# A designed minibinder against a ferritin-like antioxidant protein

The most distinctive residue of this binding site is a phenylalanine with aspartates close by in the sequence on both sides. It belongs to an iron-binding, ferritin-like antioxidant protein from bacteria, the target of this study.

Target sequence: MHMDTGISTEDRAKIVDSLSTVLGDAFMLYLKTHNFHWNVTGPMFSTLHVMFEEQYTEQWNALDEIAERIRALGHFAPATSKRYVELSSIKEEPEVLSAKEMIRQLVEGNEILVRTMRQGVKVADDLDDFPTADMLTTRMEVHEKNAWMLRSFLEQGAGASQGDASSD

That phenylalanine is F130, and the aspartates are D125, D128 and D134. The rest of the site is mostly helical. V114, V121 and M140 give it greasy patches, T137 and T138 add small polar groups, E141 and E144 add more negative charge, and R118, K122 and K145 supply positive charge. A short loop stretch, T5 to I7, lies at the edge.

The binder was a minibinder of 71 residues.

Starting binder sequence: SEELERLLRAYNRYVELSEEYLEQGDWKEAASYGKKARMAYIDYIMEPGAGGREPMLARLKALRARLEAAR

Every structure here was modelled, and every outcome is a computed shift in binding, not one observed at the bench. Whether any of these designs really binds is unknown. The starting design had no pose that could be trusted, so its contacts with the target could not be read. Each variant was built on the running best, which changed only when a variant was predicted to improve on it.

1. The first mutation was R38L, in the binder's helix 2. Taken on its own, R38L appeared to disfavor binding, by a plain margin in the prediction, and the running best kept R38. Neither version had a reliable pose, so no contact accounts for the result. Leucine is greasy and uncharged where arginine is positive and rich in hydrogen-bonding groups, and losing those properties opposite an acidic target may have been the cost.

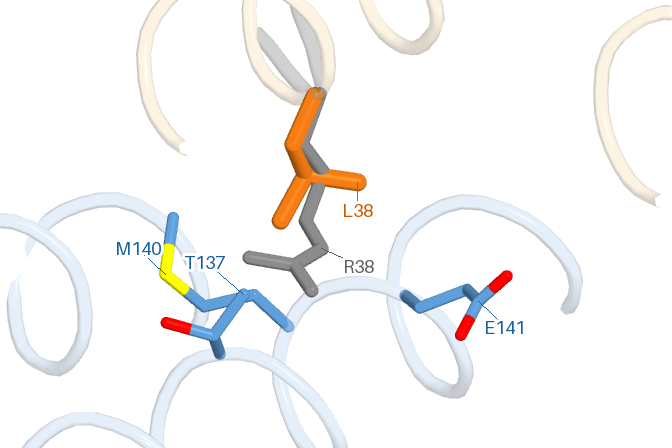
R38L, with the old binder laid onto the new pose: old side chain gray, new one orange, and target residues T137, M140 and E141 blue. Dashes in these pictures mark polar contacts in a single prediction; the description keeps to bonds found in a majority of the models.

2. The second variant was M46D/L57Y, with one mutation in helix 2 of the binder and one in helix 3. Against the running best, the pair was predicted to leave the binder a plainly poorer one, and both original residues stayed. Again there were no trustworthy contacts before or after. M46D exchanged a flexible greasy side chain for a negative charge, which may have suited a target already rich in acids badly. L57Y added a ring and a hydroxyl. The two were changed together, so the loss cannot be assigned to either.

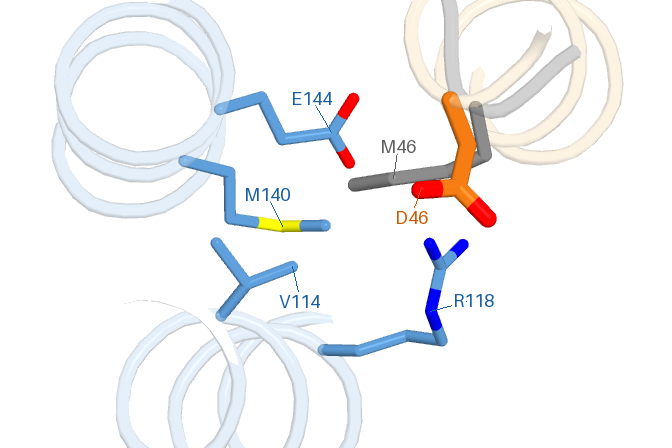
M46D, with target residues V114, R118, M140 and E144.

3. R38M returned to the binder's position 38 with a different side chain. The effect of R38M on binding was predicted to be negative, again plainly so, and R38 was retained. Methionine is long and flexible, somewhat like arginine in reach, but it carries no charge. No dependable contacts were available on either side of the change. The result is at least consistent with R38L: two uncharged, greasy replacements were both disfavored.

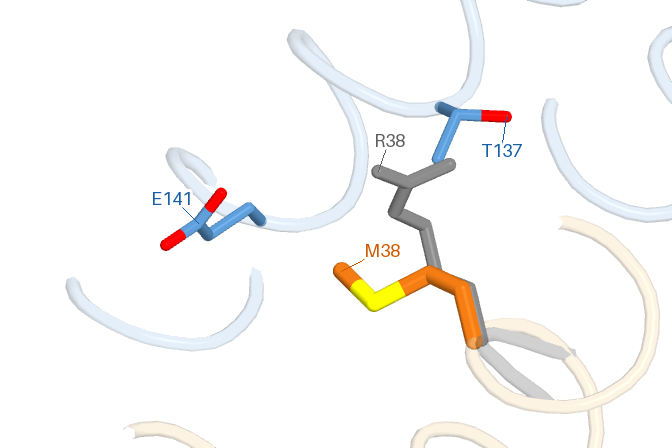
R38M, with the old binder laid onto the new pose and target residues T137 and E141.

4. Y41S shortened a side chain in the binder's helix 2. Taken on its own, Y41S appeared to disfavor binding, a plain loss by prediction, and the tyrosine stayed. Serine keeps a hydroxyl but gives up the whole aromatic ring, so the missing ring is the likelier reason. That remains an inference, because neither binder had a pose firm enough to show what position 41 touched.

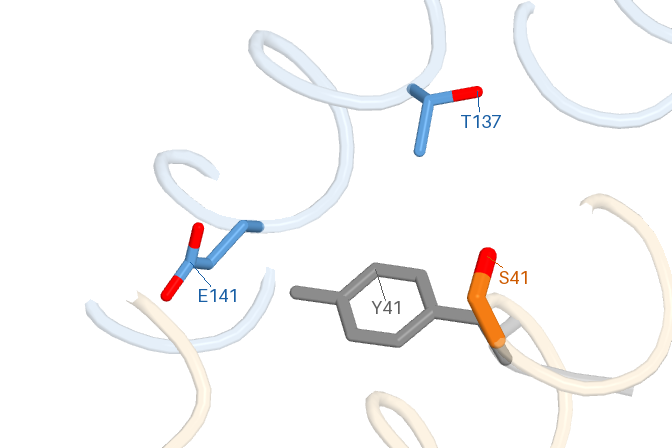
Y41S, with target residues T137 and E141.

5. E68D was a conservative mutation near the end of the binder's helix 3. Against the running best, it was predicted to leave the binder a plainly poorer one, and E68 was kept. Glutamate and aspartate carry the same charge and differ by one carbon in length. With no readable contacts before or after, the structures do not explain why so small a change should have mattered.

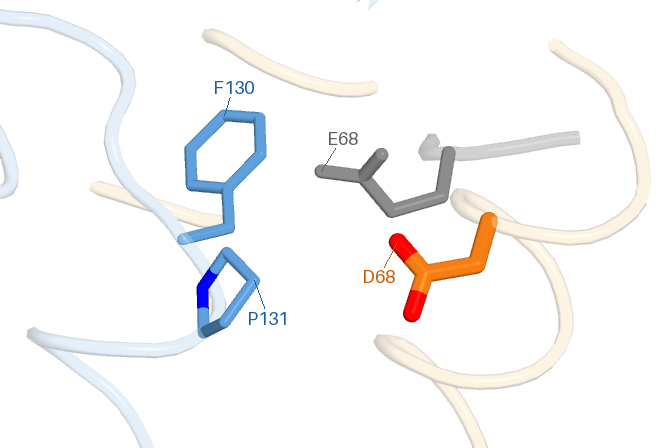
E68D, with target residues F130 and P131.

6. L67M exchanged one greasy side chain for another in the binder's helix 3. The effect of L67M on binding was predicted to be negative, by a plain margin, and the running best kept L67. Methionine is more flexible than leucine and differently shaped, but it is also nonpolar, so chemistry alone offers no strong reason. Contacts could not be read for either residue, and the cause stays open.

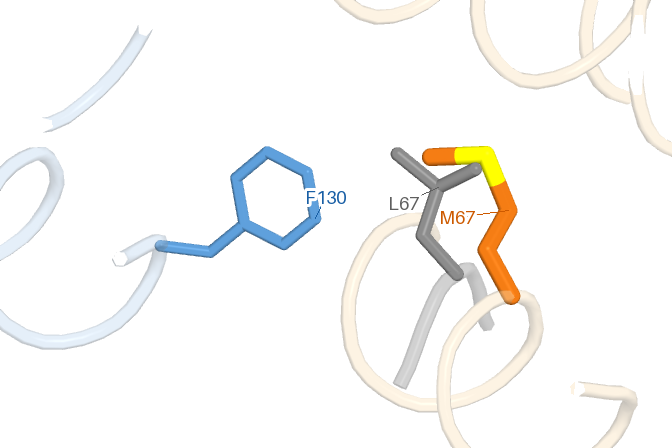
L67M, with target residue F130.

7. Y41R/L67W changed helix 2 and helix 3 of the binder together. Taken as a pair, the mutations appeared to disfavor binding, plainly in the prediction, and neither was carried forward. Y41R removed an aromatic ring and introduced a positive charge, while L67W put a much larger aromatic group in place of leucine. Neither version gave contacts worth trusting. The lost ring at position 41 may have contributed, as it may have in Y41S, but the pairing prevents a firm assignment.

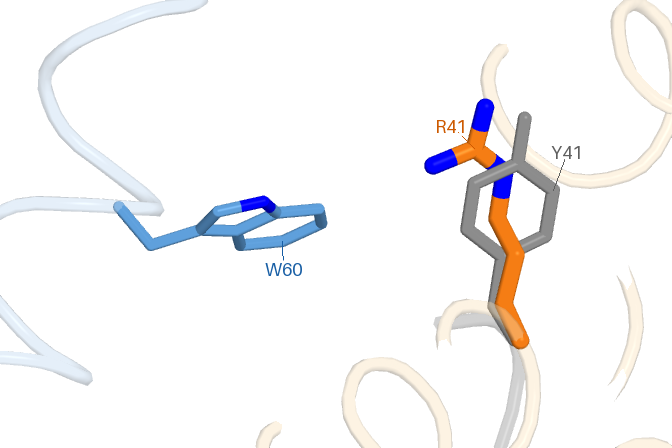
Y41R, with the old binder laid onto the new pose and target residue W60.

8. I45G stripped the side chain from a position in the binder's helix 2. Against the running best, I45G was predicted to leave the binder a plainly poorer one, and the isoleucine stayed. Glycine offers no greasy surface and tends to loosen a helix, so either effect could have told against it. The poses were too uncertain to show which, or to reveal what I45 had been touching.

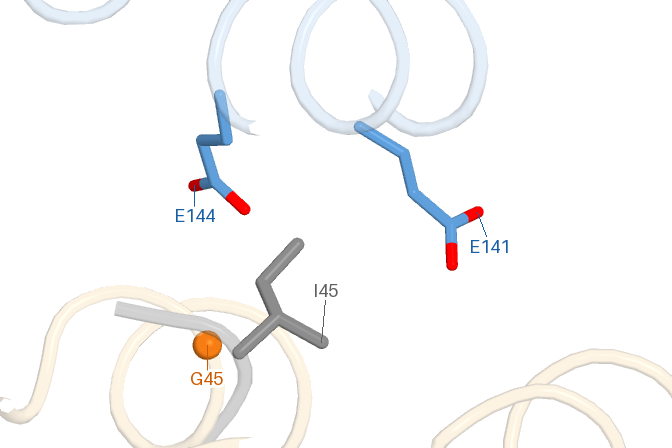
I45G, with target residues E141 and E144.

9. M39F/R64S combined a mutation in helix 2 of the binder with one in helix 3. The effect of the pair on binding was predicted to be positive, and large, so both became part of the running best. The earlier design had shown no dependable contacts at either position. In the new pose the binder's F39 lay against the target's R118, V121 and K122, while S64 formed a hydrogen bond with the target's D134. A flat aromatic ring can plausibly cover both a valine and the carbon chains of basic residues. Even so, the two mutations were never separated, and the credit belongs to the pair.

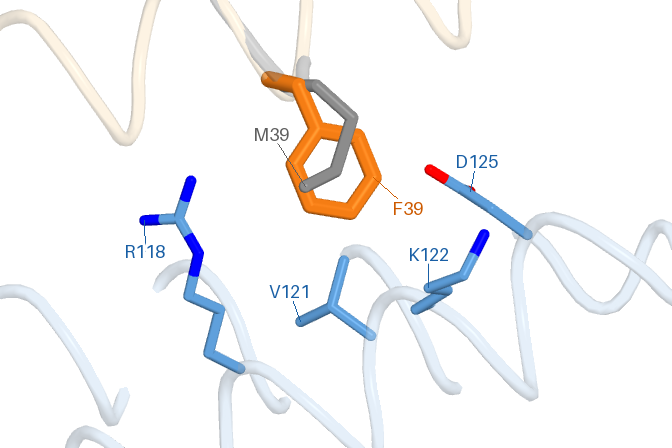
M39F, with target residues R118, V121, K122 and D125.

10. A58E placed a charged side chain in the binder's helix 3. Taken on its own, A58E appeared to be binding-neutral by prediction, and the running best was left as it was. Neither A58 nor E58 held a lasting contact with the target, which fits a position where the side chain matters little. The binder's K61 did lose its hydrogen bond to the target's T138, yet the predicted binding hardly moved.

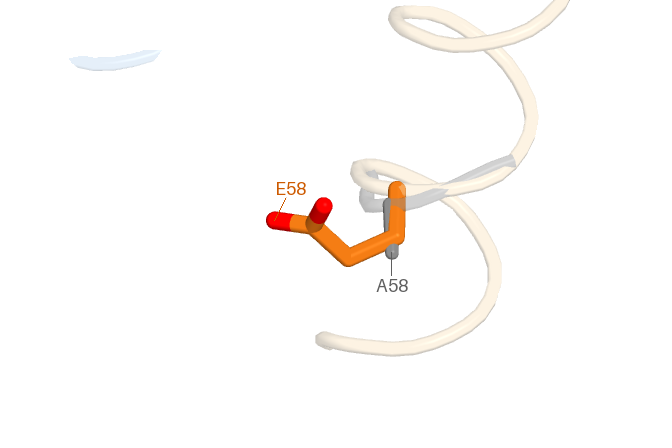
A58E, at a position with no target residue close enough to be drawn.

11. I42R put a positive charge into the binder's helix 2. Against the running best, I42R was predicted to leave the binder a far poorer one, and I42 was kept. Before the change, I42 nestled against the target's V121 and M140, two nonpolar side chains. Afterward the variant had no pose to rely on. A charged arginine is a poor replacement for isoleucine in such greasy surroundings, which probably explains the loss.

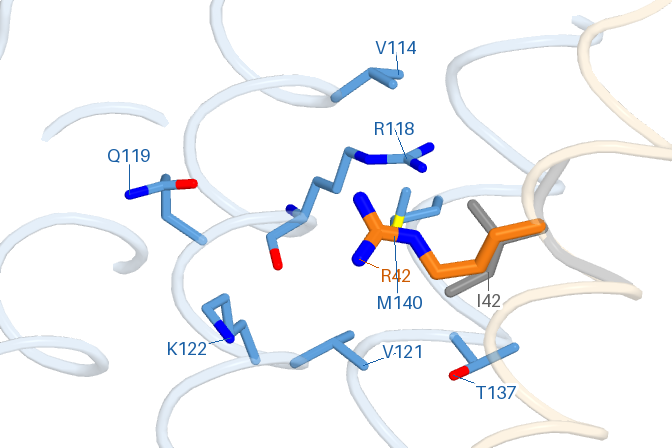
I42R, with the variant laid onto the earlier design's pose and target residues V114, R118, Q119, V121, K122, T137 and M140.

12. M46W/R53A altered the end of the binder's helix 2 and the start of its helix 3. The effect of the pair on binding was predicted to be negative, by a plain margin, and both original residues remained. M46 had rested against the target's E144; W46 touched both V114 and E144. R53 had lain along the target's E141, and A53 made no lasting contact. The binder's R38 also lost its contact with V121. The wider reach of tryptophan evidently did not make up for the losses, though the pairing hides how much each mutation cost.

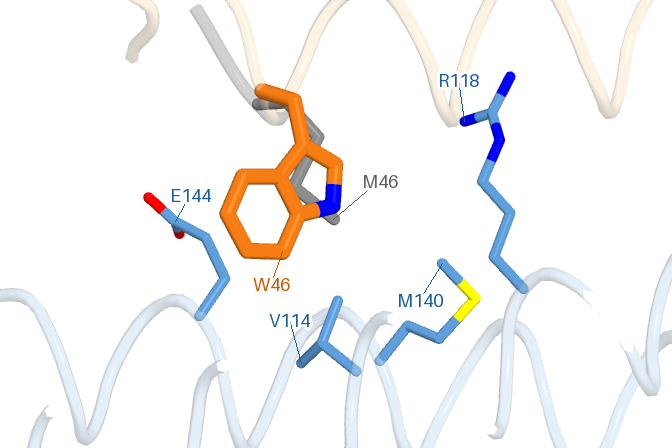
M46W, with target residues V114, R118, M140 and E144.

13. Y41G/L57W removed one ring from the binder's helix 2 and added another in helix 3. Taken as a pair, the mutations appeared to disfavor binding, with a large predicted loss, and the running best kept Y41 and L57. Y41 had sat against the target's T137 and hydrogen-bonded to E141; G41 did neither. L57 had made only glancing contact with T137, T138 and E141, whereas W57 lay against T137 and E141 and hydrogen-bonded to the latter. Hydrogen bonds from the binder's R38 to the backbone of A133 and from K61 to T138 disappeared as well. Losing the ring at position 41 is a likely contributor, but the pair does not prove it.

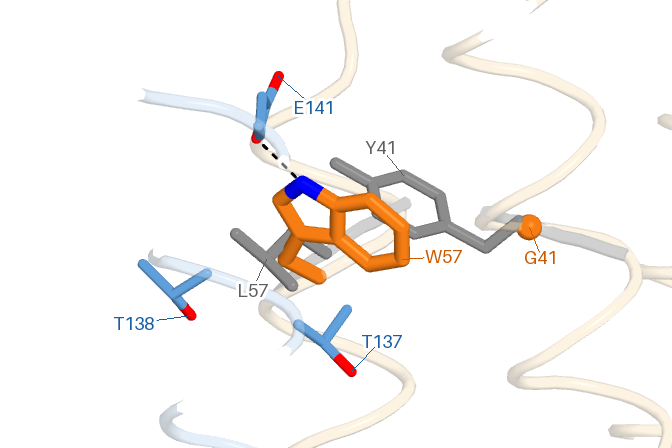
L57W and Y41G, with target residues T137, T138 and E141.

14. G34A added a single methyl group in the binder's helix 2. Against the running best, G34A was predicted to leave the binder a better one, by a plain margin, and A34 was carried forward. Neither glycine nor alanine touched the target steadily, and the binder's E68 even lost its contact with F130. The contacts therefore do not explain the gain. Alanine favors helical structure more than glycine does, so a steadier helix is a reasonable inference.

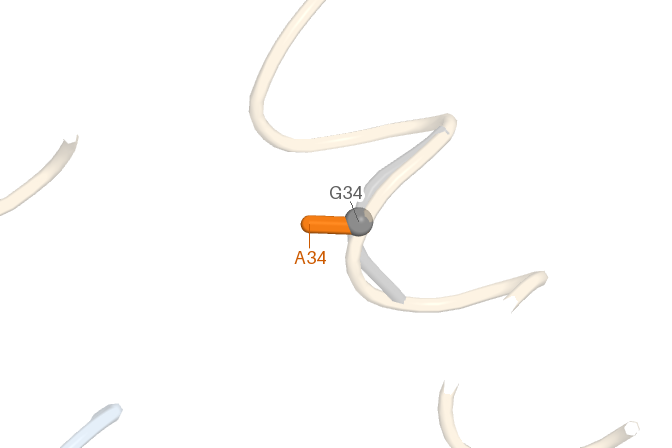
G34A, at a position with no target residue close enough to be drawn.

15. R38K kept the positive charge at the binder's position 38 but changed the group that carries it. The effect of R38K on binding was predicted to be strongly negative, and arginine was retained. R38 had formed salt bridges with the target's D125 and D134, hydrogen bonds to T137 and to the backbone of A133, and contacts with V121, A133 and D134. With K38 the pose could no longer be trusted. Lysine has fewer hydrogen-bonding groups than arginine, so charge alone was probably not enough to hold this network together.

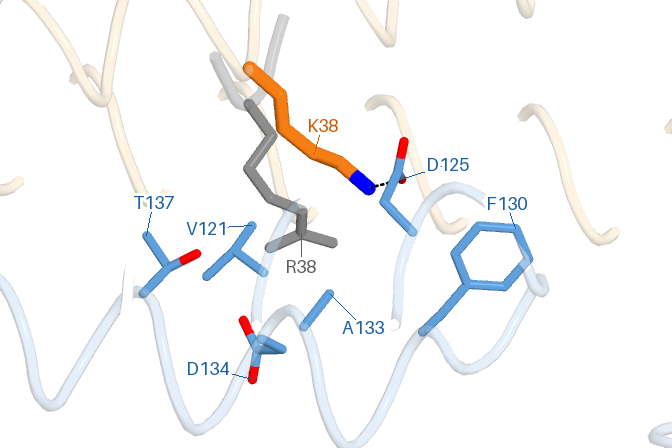
R38K, with target residues V121, D125, F130, A133, D134 and T137.

16. Y41F removed only the hydroxyl from the tyrosine in the binder's helix 2. Taken on its own, Y41F appeared to favor binding, a plain gain by prediction, and F41 entered the running best. Y41 had leaned on the target's T137 and hydrogen-bonded to E141. F41 kept the contact with T137 and gave up the hydrogen bond. The hydroxyl may have cost more to strip of water than its bond returned, while the ring remained useful.

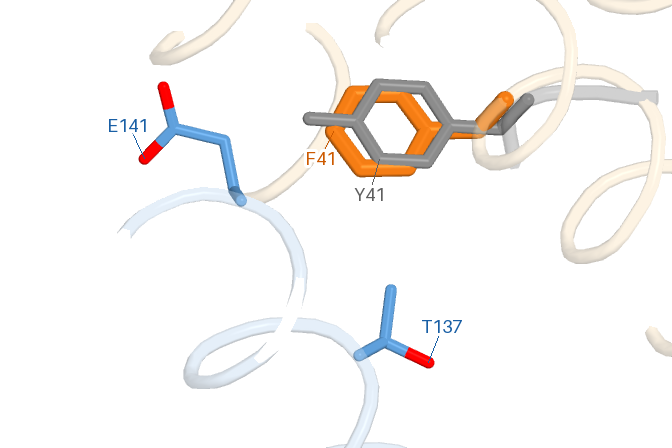
Y41F, with target residues T137 and E141.

17. F41Y/R71I restored the tyrosine in helix 2 and changed the binder's last residue, in a loop. Against the running best, the pair was predicted to leave the binder a far poorer one, so F41 and R71 both stayed. Y41 regained its hydrogen bond to the target's E141 and still touched T137. R71 had hydrogen-bonded to the backbone of D128, and greasy I71 made no lasting contact. The binder's W27 lost its contacts with D128 and F130, and K35 lost its contact with F130. Y41F had already favored phenylalanine by a plain margin; the larger drop here suggests that R71I also did harm, though it was never tested alone.

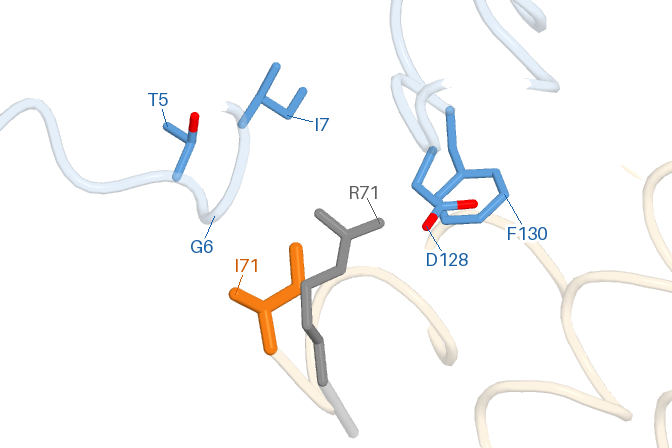
R71I, with target residues T5, G6, I7, D128 and F130.

The overall best design was therefore the Y41F variant, which carried G34A, M39F, Y41F and R64S relative to the start. It was predicted to bind far better than the starting design, and its modelled interface was confident.

Final binder sequence: SEELERLLRAYNRYVELSEEYLEQGDWKEAASYAKKARFAFIDYIMEPGAGGREPMLARLKALSARLEAAR

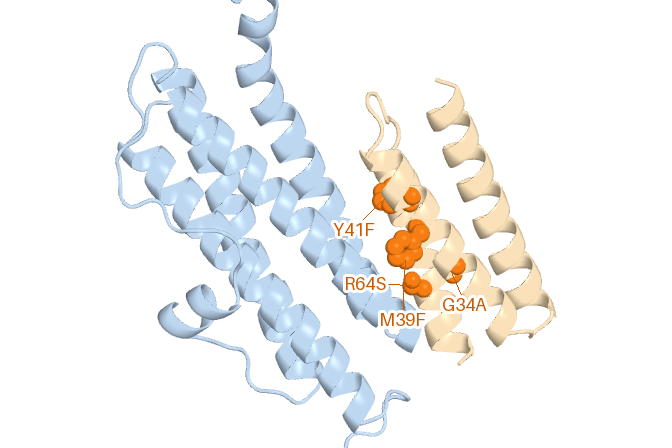
The whole final complex, with the target pale blue, the binder pale orange and the side chains that differ from the start shown as orange spheres.

What this target wants from a binder, as far as the predictions go, is a helix that meets its acids with arginine and its greasy patches with nonpolar side chains. The clearest requirement was at the binder's position 38. Leucine, methionine and lysine were each disfavored there on their own, so the predictions favor arginine itself, placed to reach D125, D134, T137 and the backbone of A133.

Position 41 called for an aromatic ring, and phenylalanine was preferred to tyrosine. Serine was disfavored alone; glycine and arginine failed only in pairs. Position 42 favored a greasy side chain against V121 and M140, and a positive charge there should be avoided. Phenylalanine at 39 and serine at 64 are worth keeping together, since their separate contributions are unknown.

Around the edge, the evidence is thinner. Isoleucine at 45, which touched E141 in the final model, was preferred to glycine. Leucine at 67, set against F130, was preferred to methionine, while tryptophan there was tried only in a pair. Methionine at 46 and leucine at 57 outlasted their replacements, but always in paired tests. Arginines at 53 and 71 made polar contacts that are sensible to preserve, though neither was tested alone. W27 beside F130, K35 paired with D128 and D43 paired with R118 also appeared in the final model, without any direct test.

Away from the contacts, the predictions favored alanine over glycine at 34 and glutamate over aspartate at 68, and tolerated glutamate at 58. The broader lesson is to judge a mutation by more than the contacts it adds: losing a hydrogen bond at position 41 accompanied a predicted gain, and a gain at 34 came with no new contact at all.